# Editing an antibody against a glyoxalase-like protein

The surface this antibody Fv covers is mostly helical, edged by loops and a little strand, and mixes hydrophobic side chains with polar and acidic ones. It belongs to a glyoxalase-like domain-containing protein from Chloroflexota. All structures and outcomes here are model predictions, untested by experiment.

Target: MPIIAKMTLVANNIPAMVTYYNAVLDAGFEPIPGAPDGFHRGQIAGIETLLCPNHIAQVEAKQNRQQFDFIVDDITLTMHTALDTGAQIIEAIREQDGIQTASVYDPDGNSMVFIQKVTSSEEAI

Starting design: VH: EVQLQESGTELVKPGASVKISCKASGYTSTRYFMHWVKQRPEQGLEWIGYIFLNDLGTKYNEKFKVKATLTADQSSSTAYMQLNSLTSEDSAVYFCKRRDTIKSFPDYWGQGTTLTVSS VL: DIELTQSPSSLSASLGGKVTITCKASQDINNFLGWYQHKPGKGPRLLIHYSDKLQPGIPSRFRGSGSGRDYSFSISNLEGGDIATYYCLQSAQGYTFGGGTKLEIK

Here is the predicted structure of the unmutated complex.
């Protein structure tokens, strides 16, 4: 059964993308010793992730071809942090059937979704 | 509990530079933004920019992009703001403000640093 | 750039009374608006974030409301300790403070 061993995320604005993912998703992106300038290594959602400069990858799309939906603990804090670090709102926080969702473009214009299941002390009973 | 201590009042000449510090103490983490805010009595509050202590990434209000340089020392939990080419328009109270990315919304402010630019 | 028009610029009210301050944004800010209290000699204090969410330890006599471009802040049952300048702050796109409202209590 296959598993995801590693992901590569291509970036145009390396400094902005590093701070965005480190602040919003706790990616821990750090430069890779011995690699060309701009390469970073970290983790997104427990998956080893390489940040690759687009001048090397030469991707011509305006945004990613894959979209990730992230489950988060505090969607309001996540959205505030995303907006602080250069995200643009696609859809503001909405709640339906005990689930909150929101979506943004990251600093390079890649879309993503944040999801929070609303958990209250009433549900813990 | 987080406390922010800014450097003291500064009196400086026009054309000089100054470096204001803001030290965070109490429960420590690098997963926070340190913001800087300018306050003048008739002008209210203006946001200058931030530095993210985790990776030292910065973001500036375009108005202050040339005027201010934000740096930090992660090991001492101290953020710095350098203001260049000082004029009388830079005379103000400057606040640091900490916002954590892993806790409730920020409510940590320094006491303010008064900067007076006069010959 | 997003502009915030905060009204009124000053208020005078009686102890035990109620005041309302408004903040209008130049574009939709999707509830990313906070309310601050600022007293001389101290740093500002965040009272409300995300339009209507009270910060821990802030009394419920402080209330926020609004959405889109139009936001309101009220203080009920005014106390002498409420003498301050109040600011709204948008955080949807950069940071913009409102012009402030100076509250005096007679």
């Amino acid at each position: 059964m296959p598993i995801i061993a590693k992901m590569t995320l291509v970036a145009n604005n390396i400094p902005a993308m590093v701070t965005y993912y480190n602040a919003v998703l706790d990616a821990g992106f750090e430069p890779i010793p011995g690699a060309p300038d701009g390469f970073h290594r970290g983790q997104i959602a427990g998956i080893e992730t390489l940040l690759c400069p687009n001048h090397i990858a030469q991707v011509e799309a305006k945004q990613n071809r894959q979209q990730f939906d992230f489950i988060v603990d505090d969607i309001t804090l996540t959205m505030h942090t995303a907006l602080d670090t250069g995200a643009q709102i696609i859809e503001a926080i909405r709640e339906q059937d005990g689930i909150q969702t929101a979506s943004v473009y990251d600093p390079d214009g890649n879309s993503m979704v944040f999801i929070q299941k609303v958990t209250s002390s009433e549900e813990a009973i | 509990e987080v406390q922010l201590q800014e450097s003291g009042t500064e009196l400086v000449k026009p054309g000089a530079s100054v470096k204001i510090s803001c030290k965070a103490s109490g429960y420590t983490s690098t997963r926070y933004f340190m913001h800087w805010v300018k306050q003048r009595p008739e002008q209210g509050l203006e946001w200058i920019g931030y530095i993210f202590l985790n990776d030292l990434g910065t973001k500036y209000n375009e108005k202050f992009k040339v005027k201010a340089t934000l740096t930090a020392d992660q090991s001492s939990s101290t953020a710095y703001m350098q203001l260049n080419s000082l004029t009388s328009e830079d005379s103000a109270v400057y606040f640091c403000k900490r916002r954590d990315t892993i806790k409730s919304f920020p409510d940590y402010w320094g006491q303010g640093t008064t900067l007076t630019v006069s010959s | 750039d997003i502009e915030l028009t905060q009204s009124p610029s000053s208020l005078s009210a009686s102890l035990g009374g109620k005041v309302t301050i408004t903040c209008k944004a130049s574009q939709d800010i999707n509830n990313f608006l906070g309310w601050y209290q600022h007293k001389p000699g101290k740093g500002p204090r965040l009272l409300i974030h995300y339009s209507d969410k009270l910060q821990p330890g802030i009394p419920s006599r402080f209330r926020g409301s609004g959405s889109g471009r139009d936001y309101s802040f009220s203080i009920s049952n005014l106390e002498g300790g409420d003498i301050a300048t109040y600011y709204c702050l948008q955080s949807a796109q950069g940071y913009t403070f409102g012009g402030g409202t100076k509250l005096e209590i007679k």

Numbering is sequential along each chain.

## 1. Loops of both chains

Q: Light-chain Asn30 rests against target Ile89 and Ala92, and light-chain Tyr50 against Thr76 and Ile93. Heavy-chain Ile102 and light-chain Ala92 only graze the target. What follows from heavy-chain I102V with light-chain N30K/Y50F/A92L?

A: The variant is predicted to bind far worse, with no reliable placement. Lysine's charge may suit that hydrophobic patch poorly, but no edit is isolated.

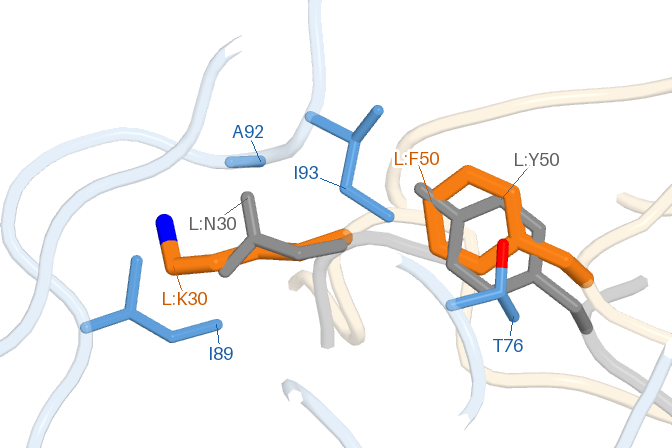
Light-chain Y50F/N30K near target Thr76, Ile89, Ala92 and Ile93, with old side chains gray, new ones orange and target residues blue. Here and below, any dashes link polar atoms that lie close in one sampled model; the text counts only contacts that most of the models share.

## 2. Heavy-chain CDR1 and CDR2

Q: In the heavy chain, Phe33 contacts target Ala23, Thr81 and Thr85, while Tyr50 hydrogen-bonds to target Asp84's backbone. Phe52 covers target Thr19, Asn22 and Ala23, and Asp55 hydrogen-bonds to the first two. What about F33P/Y50G/F52I/D55E?

A: The modelled interface deteriorates sharply, leaving no credible pose. Stripping out so much aromatic surface probably costs too much packing.

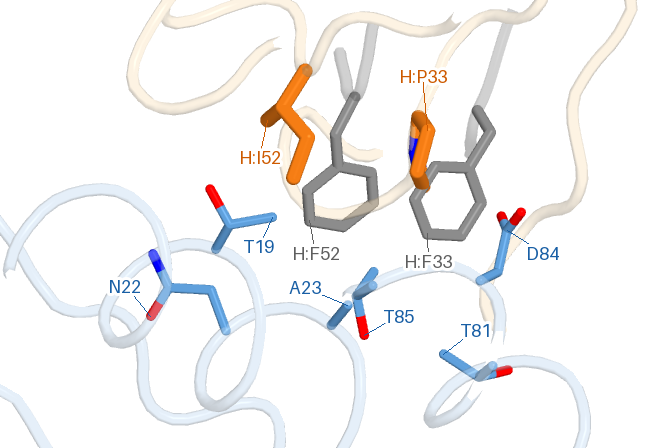
Heavy-chain F33P/F52I near target Thr19, Ala23 and Thr81.

## 3. Positions 31, 100 and 32

Q: Heavy-chain Arg31 forms a salt bridge with target Asp26, and heavy-chain Asp100 brushes Leu77. Light-chain Phe32 spans target Met79, His80, Leu83 and Ile89. How does heavy-chain R31M/D100N with light-chain F32L fare?

A: It underperforms in silico. Met31 touches target Ala23 instead, Asn100 stays marginal, and Leu32 keeps only His80. Heavy-chain Asp55's bond to target Asn22 also goes. The lost charge pair and reduced packing likely outweigh small gains elsewhere.

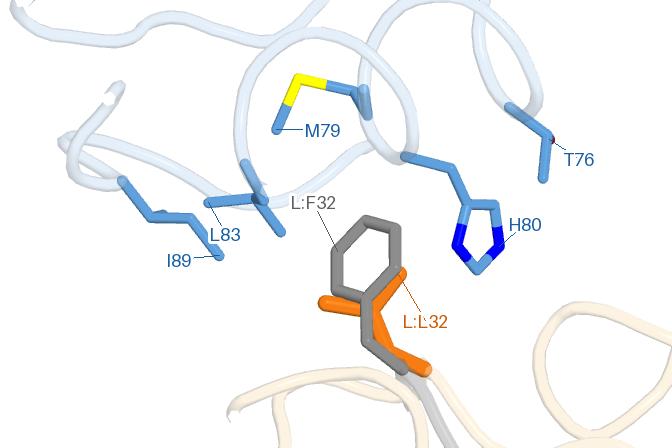
Light-chain F32L near target Met79, His80, Leu83 and Ile89.

## 4. Positions 55 and 30

Q: Heavy-chain Asp55 bonds to target Thr19 and Asn22, and light-chain Asn30 lies on Ile89 and Ala92. What do heavy-chain D55T and light-chain N30Y do?

A: The pair is expected to enhance affinity and is carried forward. Thr55 keeps the bond to target Thr19 and reaches Val18, while heavy-chain Asn54 takes over bonding to Asn22. Tyr30 meets the same hydrophobic patch, perhaps covering it more fully. Either edit could be responsible.

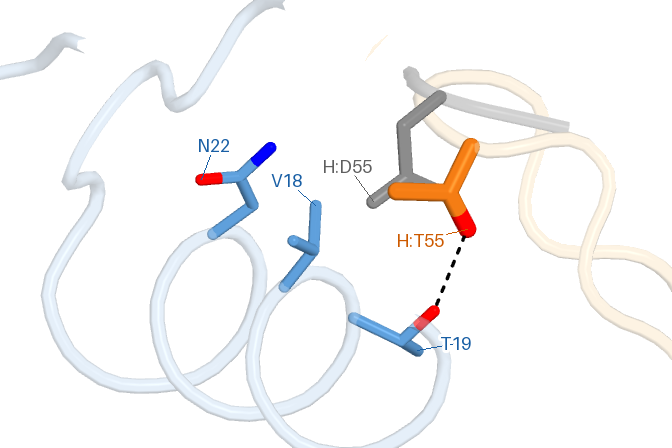
Heavy-chain D55T near target Val18, Thr19 and Asn22.

## 5. Positions 52 and 91

Q: Heavy-chain Phe52 lies across target Thr19, Asn22 and Ala23, and light-chain Ser91 now hydrogen-bonds to His80. What happens with heavy-chain F52I and light-chain S91L?

A: Predicted binding is much worse than for the best design so far. Ile52 hardly reaches the target, and neighbouring Asn54 and Thr55 lose their hydrogen bonds. Leu91 touches target His80 but cannot bond through its side chain. The ring at 52 may help seat its whole loop.

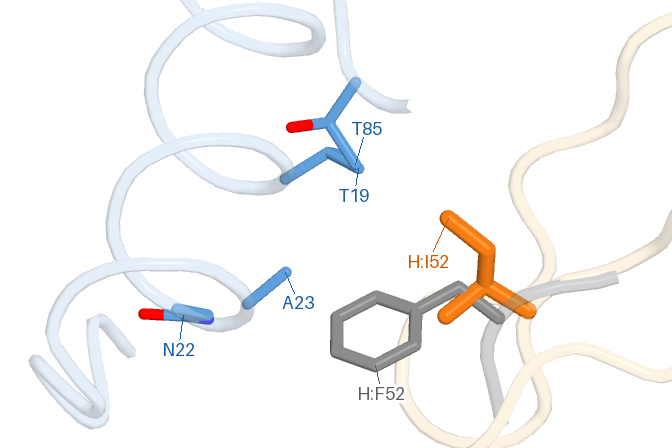
Heavy-chain F52I near target Thr19, Asn22, Ala23 and Thr85.

## 6. Positions 52, 30 and 95

Q: Light-chain Tyr95 hydrogen-bonds to target His80 and Asp84. Heavy-chain Phe52 and light-chain Tyr30 cover the target's Thr19 and Ile89 patches, respectively. What of heavy-chain F52T with light-chain Y30W/Y95D?

A: The variant underperforms badly in silico and finds no dependable pose. Asp95 could repel target Asp84, and threonine offers little of phenylalanine's surface.

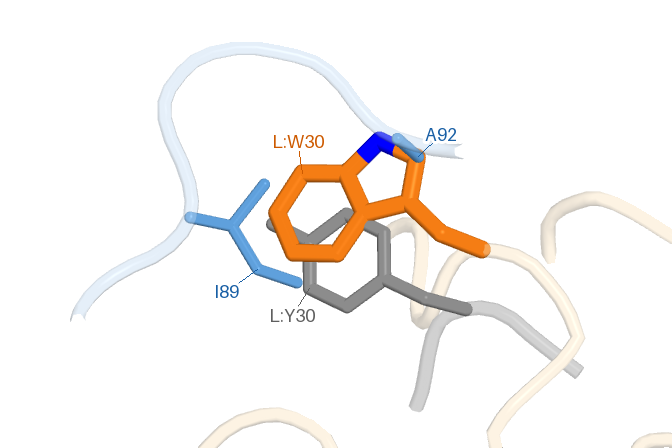
Light-chain Y30W near target Ile89 and Ala92.

## 7. Basic residues and light-chain CDR2

Q: Heavy-chain Arg31 and Arg99 form salt bridges with target Asp26 and Asp84, respectively, and heavy-chain Lys59 skims Leu83 and Asp84. Light-chain Tyr50 contacts target Thr76 and Ile93. What results from heavy-chain R31P/K59Y/R99L with light-chain Y50R?

A: The edits are expected to reduce affinity greatly, and the placement becomes uncertain. Leaving those target aspartates without their arginine partners is a plausible cause.

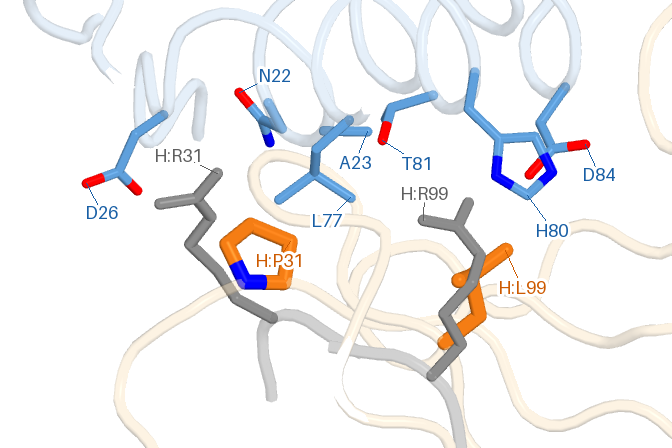
Heavy-chain R99L/R31P, overlaid on the earlier design's pose, near target Asp26, Thr81 and Asp84.

## 8. Light-chain aromatics

Q: Light-chain Tyr30, Phe32 and Tyr50 together cover target Thr76, Met79, His80, Leu83, Ile89, Ala92 and Ile93. How does Y30L/F32N/Y50L compare?

A: It is predicted to bind far worse, without a trustworthy pose. Smaller side chains, including a polar one, probably cannot cover this broad, largely hydrophobic area.

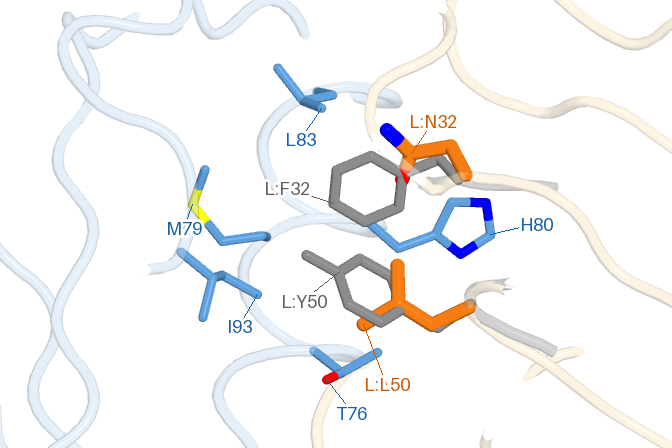
Light-chain F32N/Y50L near target Thr76, Met79, Leu83 and Ile93.

## 9. Positions 33, 52 and 30

Q: Heavy-chain Phe33 now sits against target Thr81, Asp84 and Thr85, heavy-chain Phe52 against Thr19, Asn22 and Ala23, and light-chain Tyr30 against Ile89 and Ala92. What comes of heavy-chain F33K/F52R with light-chain Y30I?

A: The modelled interface deteriorates severely, and no convincing pose emerges. Even with target Asp84 nearby, flexible charged side chains seem poor substitutes for rings against a mostly uncharged surface.

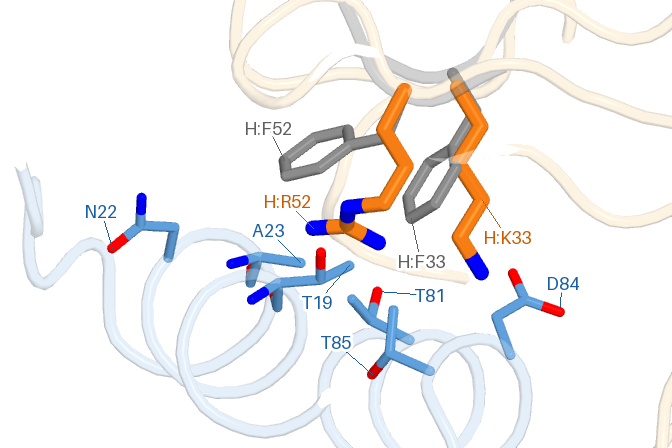
Heavy-chain F52R/F33K, overlaid on the earlier design's pose, near target Thr19, Ala23 and Asp84.

## 10. Positions 33, 99 and 30

Q: Besides pairing with target Asp84, heavy-chain Arg99 bonds to Thr81 and leans on His80. Heavy-chain Phe33 shares target Thr81 and Asp84, while light-chain Tyr30 covers Ile89. What about heavy-chain F33Y/R99N with light-chain Y30W?

A: A large reduction in affinity is expected, with no secure placement. Asparagine lacks arginine's reach and charge, a likely cause, though the enlarged rings could contribute.

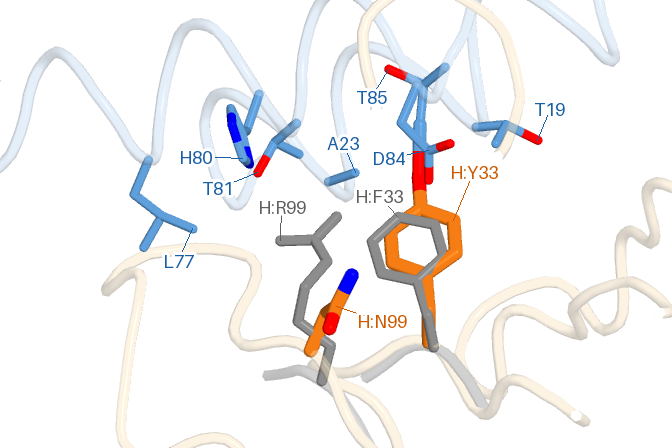
Heavy-chain F33Y/R99N near target His80, Thr81 and Asp84.

## 11. Positions 54 and 30

Q: Heavy-chain Asn54 hydrogen-bonds to target Asn22, and light-chain Tyr30 touches Ile89 and Ala92. What do heavy-chain N54P and light-chain Y30M bring?

A: The variant is predicted to bind worse. Met30 keeps both partners, but Pro54 makes no lasting contact, and neighbouring Thr55 stops packing against target Val18 and Thr19. Proline may distort the loop while removing its hydrogen bond.

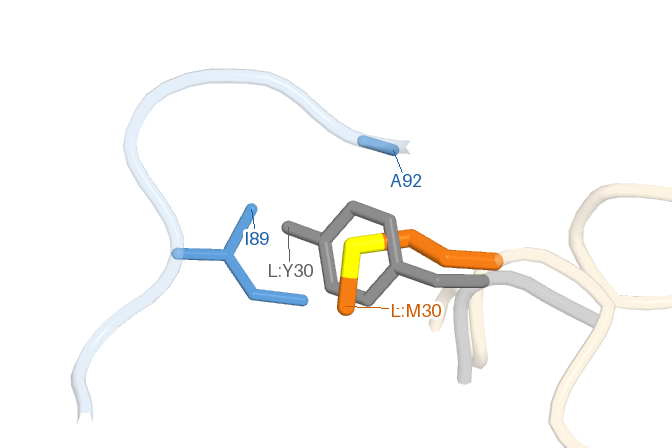
Light-chain Y30M near target Ile89 and Ala92.

## 12. Heavy-chain CDR2 and light-chain tyrosines

Q: Heavy-chain Phe52 and Asn54 both engage target Asn22. Light-chain Tyr30 lies on target Ile89 and Ala92, and light-chain Tyr95 bonds to His80 and Asp84. How does heavy-chain F52W/N54G with light-chain Y30W/Y95W perform?

A: It underperforms by a wide margin in silico. Trp30 keeps its partners, but Trp52 and Gly54 let go of target Asn22, and Trp95 has no stable contact. The extra bulk apparently cannot replace the lost polar interactions.

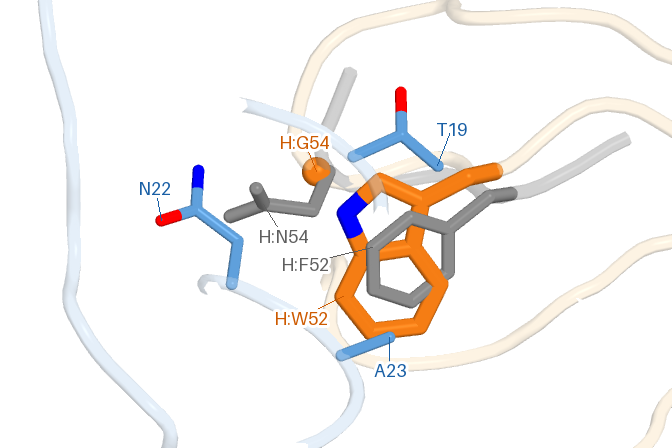
Heavy-chain F52W/N54G near target Thr19, Asn22 and Ala23.

## 13. Heavy-chain CDR2 and CDR3

Q: In the heavy chain, Phe52 covers target Thr19, Asn22 and Ala23, Thr55 touches Val18 and bonds to Thr19, and Ile102 grazes Leu77. What follows from F52Y/T55D/I102F?

A: The modelled interface improves, making this the best design so far. Tyr52 keeps the old ring's contacts. The restored Asp55 retains target Val18 and bonds to Thr19 and Asn22, displacing heavy-chain Asn54 as Asn22's partner. Phe102 reaches target Ala23, Val24 and Asp26. That added packing is a plausible source of the gain, though no variant isolates it.

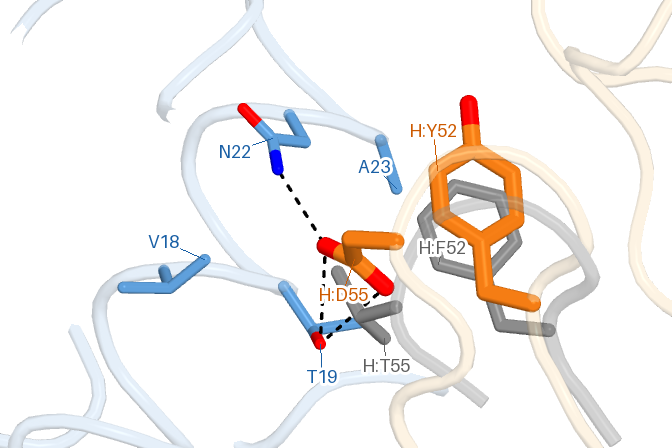
Heavy-chain T55D/F52Y near target Val18, Thr19, Asn22 and Ala23.

## 14. Both CDR3 loops and light-chain CDR1

Q: Heavy-chain Phe105 contacts target Leu77 and His80, and light-chain Tyr95 bonds to His80 and Asp84. Heavy-chain Pro106 and light-chain Asn31 make no persistent contact. What about heavy-chain F105L/P106K with light-chain N31K/Y95H?

A: The variant outperforms the best design so far in silico and is kept. Leu105 holds the same partners, His95 keeps the bond to target Asp84, and neither lysine steadily touches the target. Light-chain Phe32 regains target Ile89, and light-chain Tyr50 gains His80. Smaller side chains may let the light chain settle closer, but the contacts do not fully explain the gain.

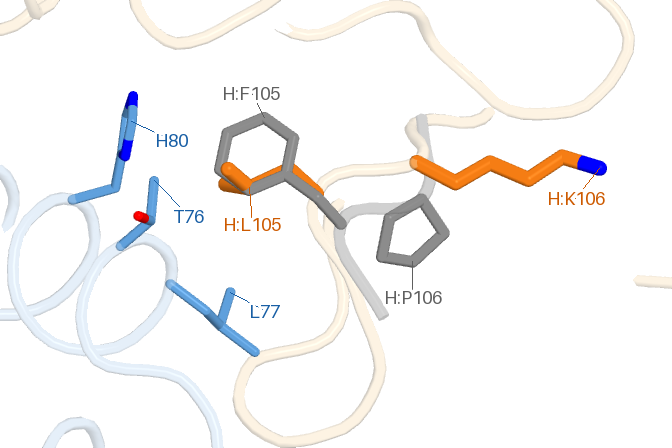
Heavy-chain F105L/P106K near target Thr76, Leu77 and His80.

## What the target asks of a binder

The overall best is variant 14, predicted to bind far better than the start, with a confidently modelled interface. It carries heavy-chain F52Y/I102F/F105L/P106K and light-chain N30Y/N31K/Y95H.

Final design: VH: EVQLQESGTELVKPGASVKISCKASGYTSTRYFMHWVKQRPEQGLEWIGYIYLNDLGTKYNEKFKVKATLTADQSSSTAYMQLNSLTSEDSAVYFCKRRDTFKSLKDYWGQGTTLTVSS VL: DIELTQSPSSLSASLGGKVTITCKASQDIYKFLGWYQHKPGKGPRLLIHYSDKLQPGIPSRFRGSGSGRDYSFSISNLEGGDIATYYCLQSAQGHTFGGGTKLEIK

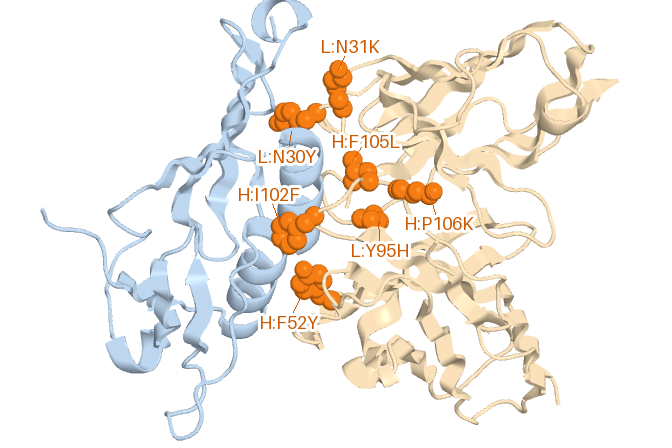
The final complex, with the target pale blue, the binder pale orange and side chains differing from the start as orange spheres.

Since edits always came in groups, each preference is an inference. The predictions favor arginines at heavy-chain 31 and 99, facing target Asp26 and Asp84. Target Asp84 also takes hydrogen bonds from light-chain 95, tyrosine or histidine, and through its backbone from heavy-chain Tyr50 and Lys59.

Around target Thr19 to Val24, they favor phenylalanine at heavy-chain 33 and 102, phenylalanine or tyrosine at 52, and a short hydrogen-bonding residue at 55. Light-chain Tyr30, Phe32 and Tyr50 suit the hydrophobic stretch around target Met79, Ile89 and Ile93, while leucine suffices at heavy-chain 105.

The predictions disfavor removing those arginines, trading several rings for small or charged residues, placing an acid beside target Asp84, and putting proline at heavy-chain 54 or tryptophan at heavy-chain 52 or light-chain 95.